# Substitutions in a minibinder against a KdgM family porin

A tryptophan with binder loops gathered around it was the landmark of this site on the target, an oligogalacturonate-specific porin of the KdgM family from Enterobacter hormaechei. All structures and outcomes here were computed by a predictive model, with none measured in an assay.

Target sequence: KLAASPWNELEGWYPLVSYQALTIYGGALVNENTDGSGGAGYFDFKYTVEKDLSVTLRARYNHRNYDSENNYSRKKPADTLESHLGISYTINKDWNYYLEPAYFKHLNDFHAGNGKGHHVEVDNVLTYTGFDHFQPYVSLAYMDRSIAENNENYRIRLGVRYNF

Starting minibinder, 78 residues: MTNTVELQISYVKRGGEEPKLLLAVIDGTQAIRAILLADSPEARERVLEAMELFLELVEEWKKDPGPKLPPRPQITNR

Predicted starting complex, target first:
Amino acid sequence: KLAASPWNELEGWYPLVSYQALTIYGGALVNENTDGSGGAGYFDFKYTVEKDLSVTLRARYNHRNYDSENNYSRKKPADTLESHLGISYTINKDWNYYLEPAYFKHLNDFHAGNGKGHHVEVDNVLTYTGFDHFQPYVSLAYMDRSIAENNENYRIRLGVRYNF
Amino acid sequence: MTNTVELQISYVKRGGEEPKLLLAVIDGTQAIRAILLADSPEARERVLEAMELFLELVEEWKKDPGPKLPPRPQITNR
């Protein structure tokens, strides 16, 4: 039985361009756990359609080295290109809905468990924004990561953010 | 507001594997603790540890919030 190790990650980002309704971010991160280490870089193109509606496109490249063979690696780098589309809608002053379909293209011999060179994820997030600082949320994500067992992959998340 | 602390408690089911509990505490740009746990007795203790760490970080940042960070891009999915 394999227990997950702590995931350590450091990420930085910066709004490179802010012009009218368009903001372009550049970002990068590095990460590690007991399985290996890696990093990624990305660009976000955020367009504010109106006060309550924004759409963001992310293009992201990941490179990760695994220390030993596991479900994802044969001691080769796991490289992945990601495309995310984020749609944020402010329902009213108390609630925000966020929808994020994403596409992952896996490079070299790396596969996400579905036997294919790609997979998709879709996240749905409902956030309560009525408090001054705390923003609790619930999310439901679907992940097309495993085909060998005819099983769906999903994630149910309860989270809370404190904004200072 | 760019500075945040976040707690996540997730139930993750991946095909062909046992369901797992993901606990994450995120401090601004850094994941302080992100643990994927099998269903086990110590999972409940780890949830309590994550909640305590989250609240502890909130209190520390209230006292000394540090420099403002740029707005976090909304796409943070992992």

The binder's first strand paired, backbone to backbone, with the target's Tyr154–Phe164 stretch, while its helix covered target Phe134, Val160, Tyr162 and Phe164. Its third strand ran along target Trp7 and Glu9, and its tail loop crossed the landmark, Trp13. Each trial altered the current lead, initially this design. Substitutions always refer to the binder.

## Trial 1: Lys13→Arg + Thr29→Pro

Lys13→Arg + Thr29→Pro left predicted binding essentially unchanged and was not kept. In the first strand, arginine, long and positive like lysine, preserved the backbone bond and packing with target Tyr154. Loop proline, lacking an amide hydrogen, only grazed target Glu11 and Trp13, where threonine had bonded and packed, respectively.

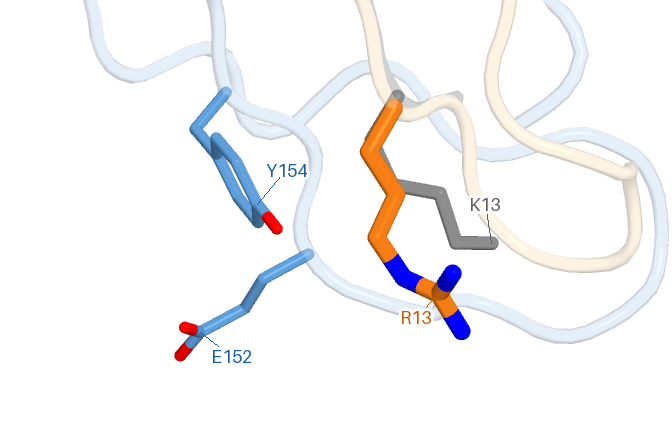
Lys13→Arg, with the old side chain gray, the new one orange, and target Glu152 and Tyr154 blue. Throughout, dashed lines are the polar contacts of just the one model drawn; the discussion ignores those that don't recur across predictions.

## Trial 2: Leu7→Val + Phe54→Tyr

Leu7→Val + Phe54→Tyr was predicted to diminish binding. The shorter valine kept the first strand's backbone bond to target Val160 but stopped packing against it. On the helix, tyrosine lost phenylalanine's hold on target Phe134, Val160 and Tyr162, and the binder shifted. A hydroxyl may suit this greasy patch poorly.

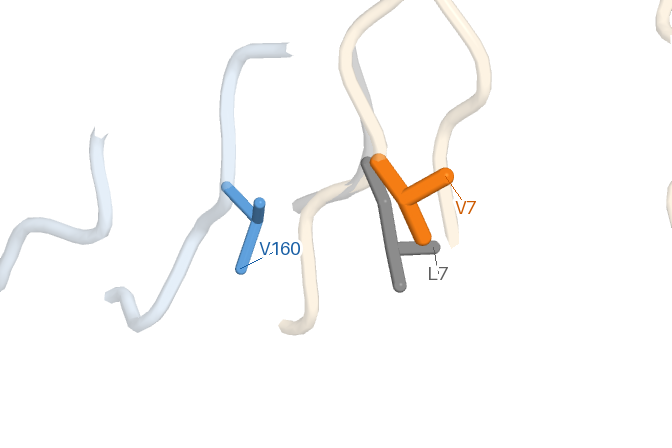
Leu7→Val beside target Val160.

## Trial 3: Leu7→Ile + Phe54→His

With Leu7→Ile + Phe54→His, predicted binding was reduced. Again the binder moved, position 7 retained only its backbone bond to target Val160, and position 54 lost steady contact. Isoleucine's different branching, histidine's polarity or both could have loosened the hydrophobic packing.

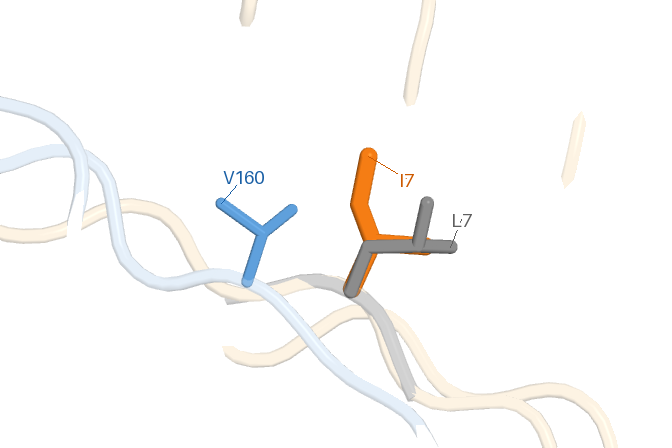
Leu7→Ile beside target Val160.

## Trial 4: Lys13→Val + Thr29→Met

Lys13→Val + Thr29→Met was predicted to diminish binding sharply. The original residues had engaged target Tyr154, Glu11 and Trp13, but the variant could not be placed reliably, leaving no new contacts to explain the loss.

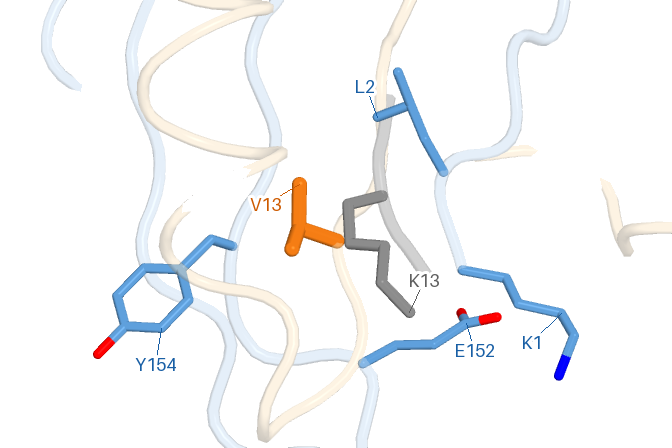
Lys13→Val with target Glu152 and Tyr154.

## Trial 5: Arg72→Pro + Ile75→Leu

Predicted binding was reduced by Arg72→Pro + Ile75→Leu, both in the tail. Proline still lay against target Trp13 but could not replace arginine's salt bridge to Glu11. Leucine kept packing against target Thr56 and Arg58, yet lost His84, Glu100 and the backbone bond to Arg58. Either loss may have mattered.

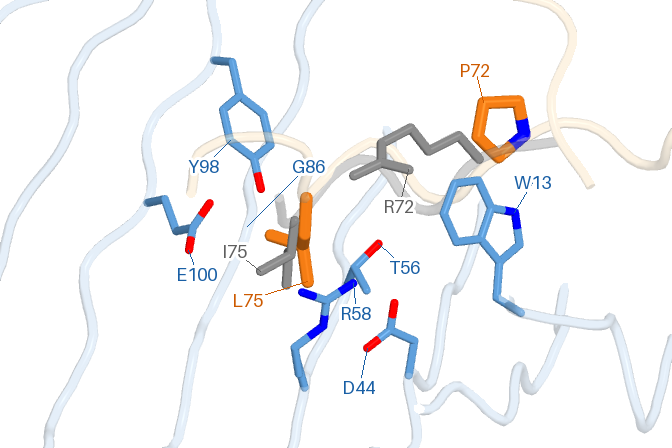
Arg72→Pro + Ile75→Leu with target Trp13, Thr56, Arg58 and Glu100.

## Trial 6: Leu7→His + Ile75→Asn

After Leu7→His + Ile75→Asn, predicted binding was about the same, and the current lead stayed. In a shifted pose, histidine kept leucine's contacts with target Val160 and added packing and a hydrogen bond to Tyr162. Asparagine gave up isoleucine's packing and merely brushed target Arg58. Gain and loss may have cancelled.

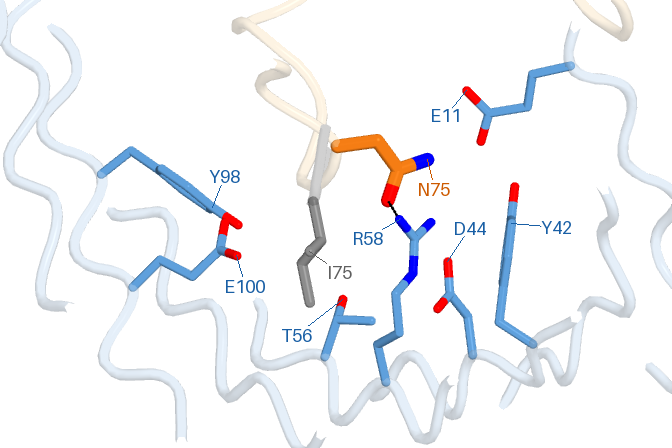
Ile75→Asn with target Thr56, Arg58 and Glu100.

## Trial 7: Gln30→Trp + Gln74→His

Gln30→Trp + Gln74→His left predicted binding roughly unchanged and was set aside. Where third-strand glutamine had made little contact, tryptophan packed against target Glu11 and Gly12 and formed a backbone bond to Glu11. In the tail, histidine stayed against target Tyr98 but traded a hydrogen bond to Ser88 for a backbone bond to Tyr98.

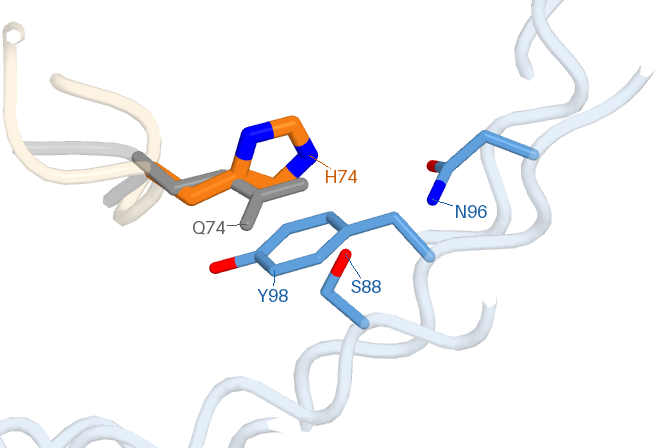
Gln74→His with target Ser88, Asn96 and Tyr98.

## Trial 8: Leu36→Tyr + Val58→Phe

Leu36→Tyr + Val58→Phe was predicted to diminish binding. Third-strand position 36 remained peripheral, and helix position 58 still rested against target Tyr162. However, binder Leu7 and Phe54 lost packing with target Val160 and Phe134, respectively, suggesting that added bulk disturbed the hydrophobic cluster.

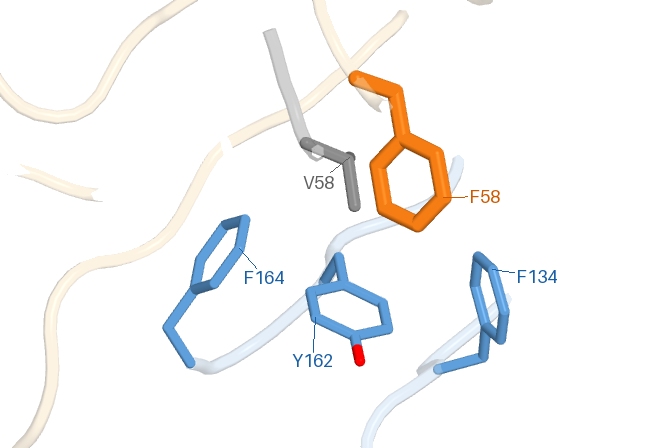
Val58→Phe with target Phe134, Tyr162 and Phe164.

## Trial 9: Ile9→Arg + Pro73→Ile

Predicted binding was greatly reduced with Ile9→Arg + Pro73→Ile. First-strand Ile9 had paired with target Leu158, and the tail's Pro73 had nestled against target Trp13 and Tyr25. No dependable arrangement emerged for the variant, so the cause remained uncertain.

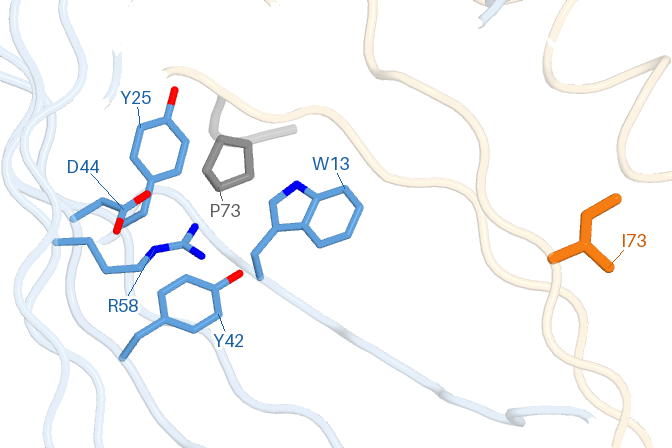
Pro73→Ile, overlaid on the earlier design's pose, with target Trp13 and Tyr25.

## Trial 10: Asn3→Thr + Glu6→Met

Asn3→Thr + Glu6→Met was predicted to diminish binding substantially. Threonine, just before the first strand, kept the backbone bond to target Phe164 but lost the packing. Methionine still touched target Arg161 but lost Tyr137, whose hydroxyl suits a carboxylate. Binder Leu7, Gln8 and Ser10 also shed contacts, as though the strand had loosened.

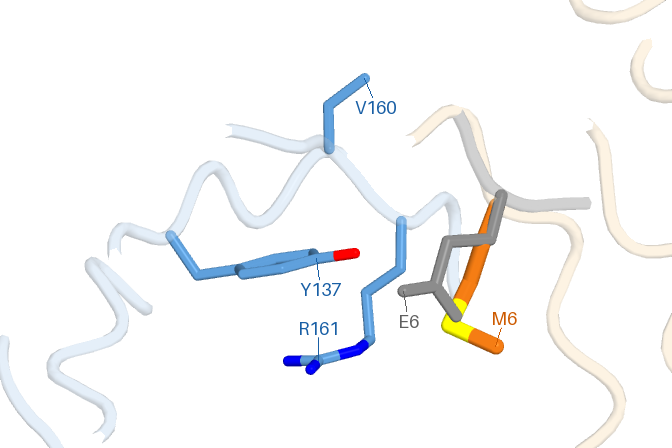
Glu6→Met with target Tyr137, Val160 and Arg161.

## Trial 11: Leu7→Arg + Ile9→Tyr

With Leu7→Arg + Ile9→Tyr, predicted binding was severely reduced. Both original residues had paired with the target's strand, at Val160 and Leu158, whereas the variant had no trustworthy placement. Charge and bulk beside those nonpolar residues were plausible, unconfirmed causes.

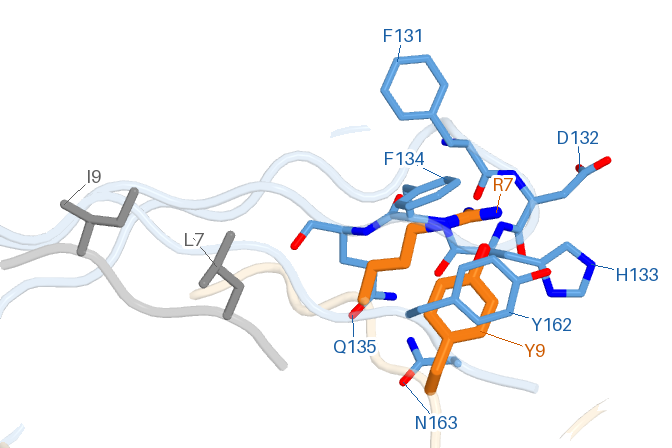
Leu7→Arg + Ile9→Tyr, overlaid on the earlier design's pose, with target Phe134 and Tyr162.

## Trial 12: Leu22→Lys + Ile32→Gln

Leu22→Lys + Ile32→Gln was predicted to boost binding, and this variant became the current lead. Third-strand isoleucine had only skimmed target Asn8, whereas glutamine bonded to target Glu9 through both backbone and side chain. On the second strand, lysine put a like charge near target Arg157, which leucine had hardly touched. Glutamine thus seemed the likelier contributor, though neither was tested alone.

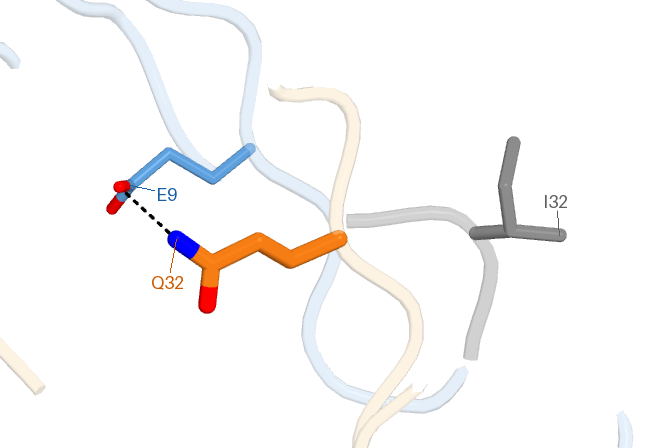
Ile32→Gln beside target Glu9.

## Trial 13: Glu6→Asp + Arg78→Asn

Glu6→Asp + Arg78→Asn reduced predicted binding. Aspartate retained the current lead's salt bridge to target Arg161 and hydrogen bond to Tyr137, but no longer packed against that ring, perhaps for lack of reach. The binder's last residue exchanged a backbone bond to target Arg157 for a hydrogen bond to Arg155.

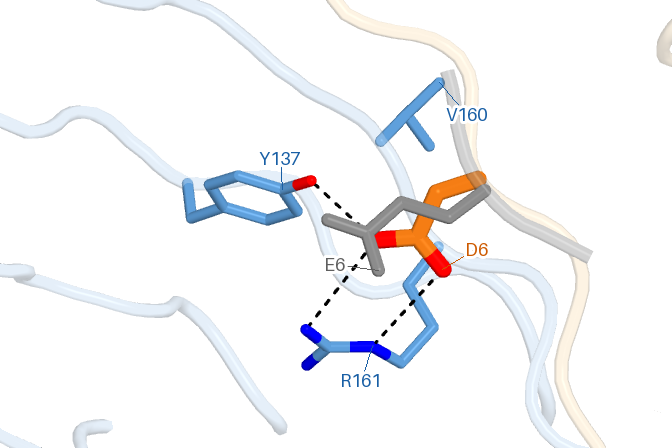
Glu6→Asp with target Tyr137, Val160 and Arg161.

## Trial 14: Leu7→Phe + Val58→Ala

Predicted binding was reduced after Leu7→Phe + Val58→Ala. Phenylalanine held the backbone bond to target Val160 without leucine's packing, and the small alanine lost valine's contact with target Tyr162. Hydrophobicity without a matching shape appeared insufficient.

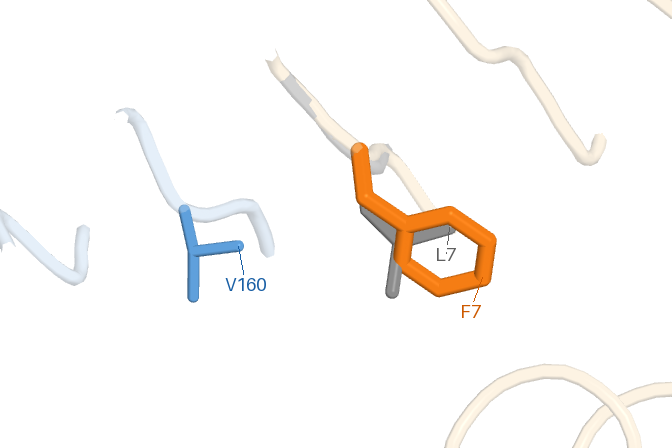
Leu7→Phe beside target Val160.

## Trial 15: Leu69→Tyr + Pro73→Arg

The tail pair Leu69→Tyr + Pro73→Arg was predicted to diminish binding. Position 69 had no consistent target contact before or after. Arginine abandoned proline's place against target Trp13 and Tyr25 and found no lasting partner, suggesting that those aromatic rings preferred a compact, rigid neighbor.

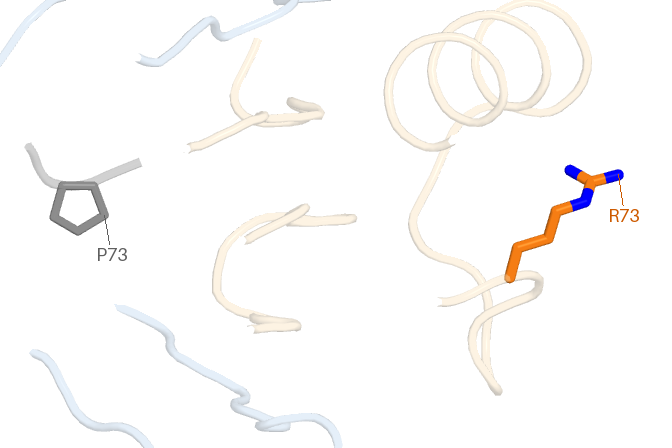
Pro73→Arg, with the old binder overlaid on the new pose and no target residue near enough to draw.

## Trial 16: Ala34→Leu + Pro71→Glu

With Ala34→Leu + Pro71→Glu, predicted binding was improved, and both joined the current lead. Third-strand leucine packed against target Pro6, replacing alanine's backbone bond to Trp7. In the tail, glutamate preserved the backbone bond to target Trp13 and added a salt bridge to Lys46. New packing, complementary charge or both may have helped.

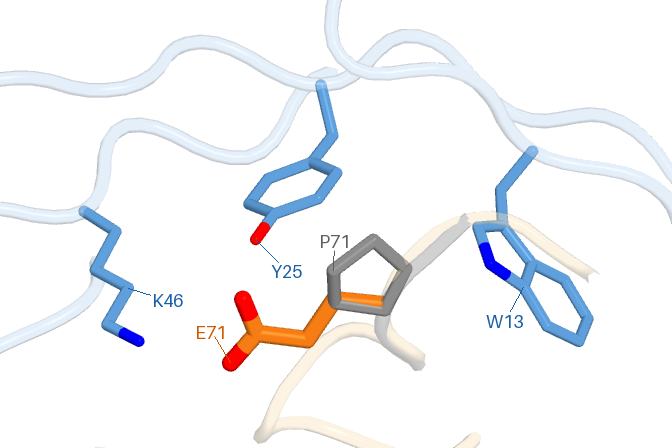
Pro71→Glu with target Trp13, Tyr25 and Lys46.

## Trial 17: Thr29→Lys + Pro73→Lys

Thr29→Lys + Pro73→Lys was predicted to diminish binding steeply. Position 29 lost target Glu11 and Trp13, while position 73 left target Trp13 and Tyr25 for Lys46 and Ser88. Binder Arg72 also ended up near target Arg58, so repulsion may have compounded the lost aromatic packing.

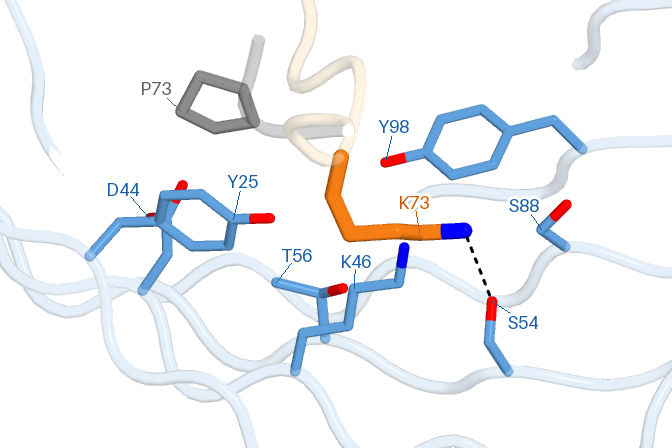
Pro73→Lys with target Tyr25, Lys46 and Ser88.

## Trial 18: Ser10→Trp + Arg78→Asp

Ser10→Trp + Arg78→Asp greatly reduced predicted binding. First-strand tryptophan still packed against target Arg155 and Arg157 but lost serine's hydrogen bond to Arg157. Aspartate formed salt bridges with both arginines, yet forfeited the one to target Glu11 and approached the like-charged Glu121. The new bridges apparently could not offset the disruption.

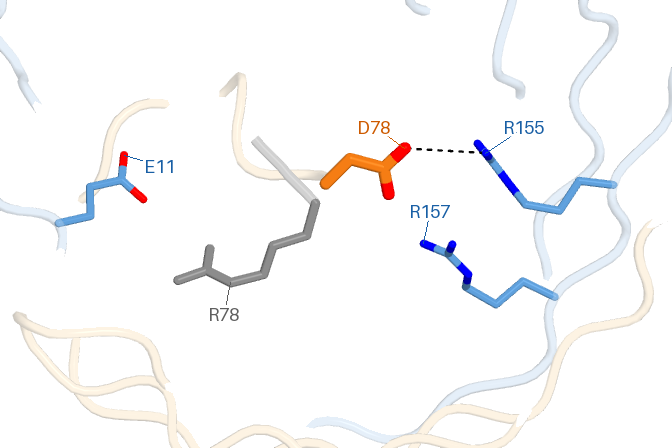
Arg78→Asp with target Glu11, Arg155 and Arg157.

## Leu22→Lys + Ile32→Gln + Ala34→Leu + Pro71→Glu

The best design overall combined the substitutions of trials 12 and 16, and its predicted binding was greatly improved over the start.

Final sequence: MTNTVELQISYVKRGGEEPKLKLAVIDGTQAQRLILLADSPEARERVLEAMELFLELVEEWKKDPGPKLPERPQITNR

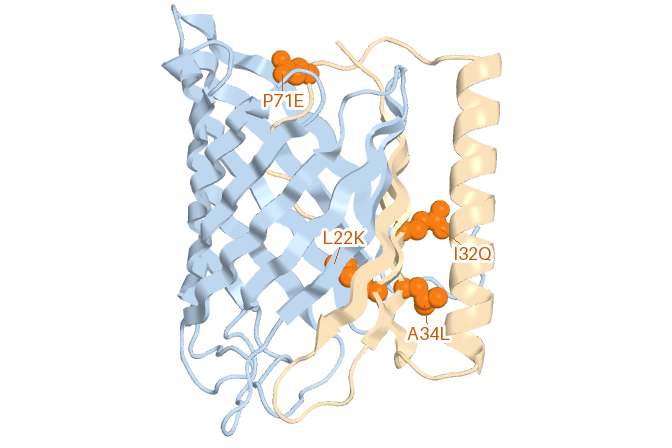
The final complex, with the target pale blue, the binder pale orange and the substituted side chains as orange spheres.

## What this target wants from a binder

The predictions favored backbone pairing along target Tyr154–Phe164 and Trp7–Glu11, supported by well-fitted side chains. Because substitutions came in pairs, individual preferences remain inferences.

On the binder's first strand, they favored a long acidic residue at position 6 for target Tyr137 and Arg161, and a small hydrogen-bonding one at 10 for Arg157. Position 7 fared best when it packed against target Val160, as leucine and histidine did. Ile9 and the helix's Phe54 and Val58 appeared best left nonpolar and at their original sizes.

In the tail, the predictions favored Pro73 against target Trp13 and Tyr25, glutamate at 71 facing target Lys46, and arginine at 78. On the third strand they favored leucine at 34 and glutamine at 32, although the latter's bonds to target Glu9 did not persist in the final model.

The changes to avoid were those that replaced binder Pro73, shortened or neutralized Glu6, put arginine at 7 or 9, or disturbed the hydrophobic packing around target Val160 and Tyr162.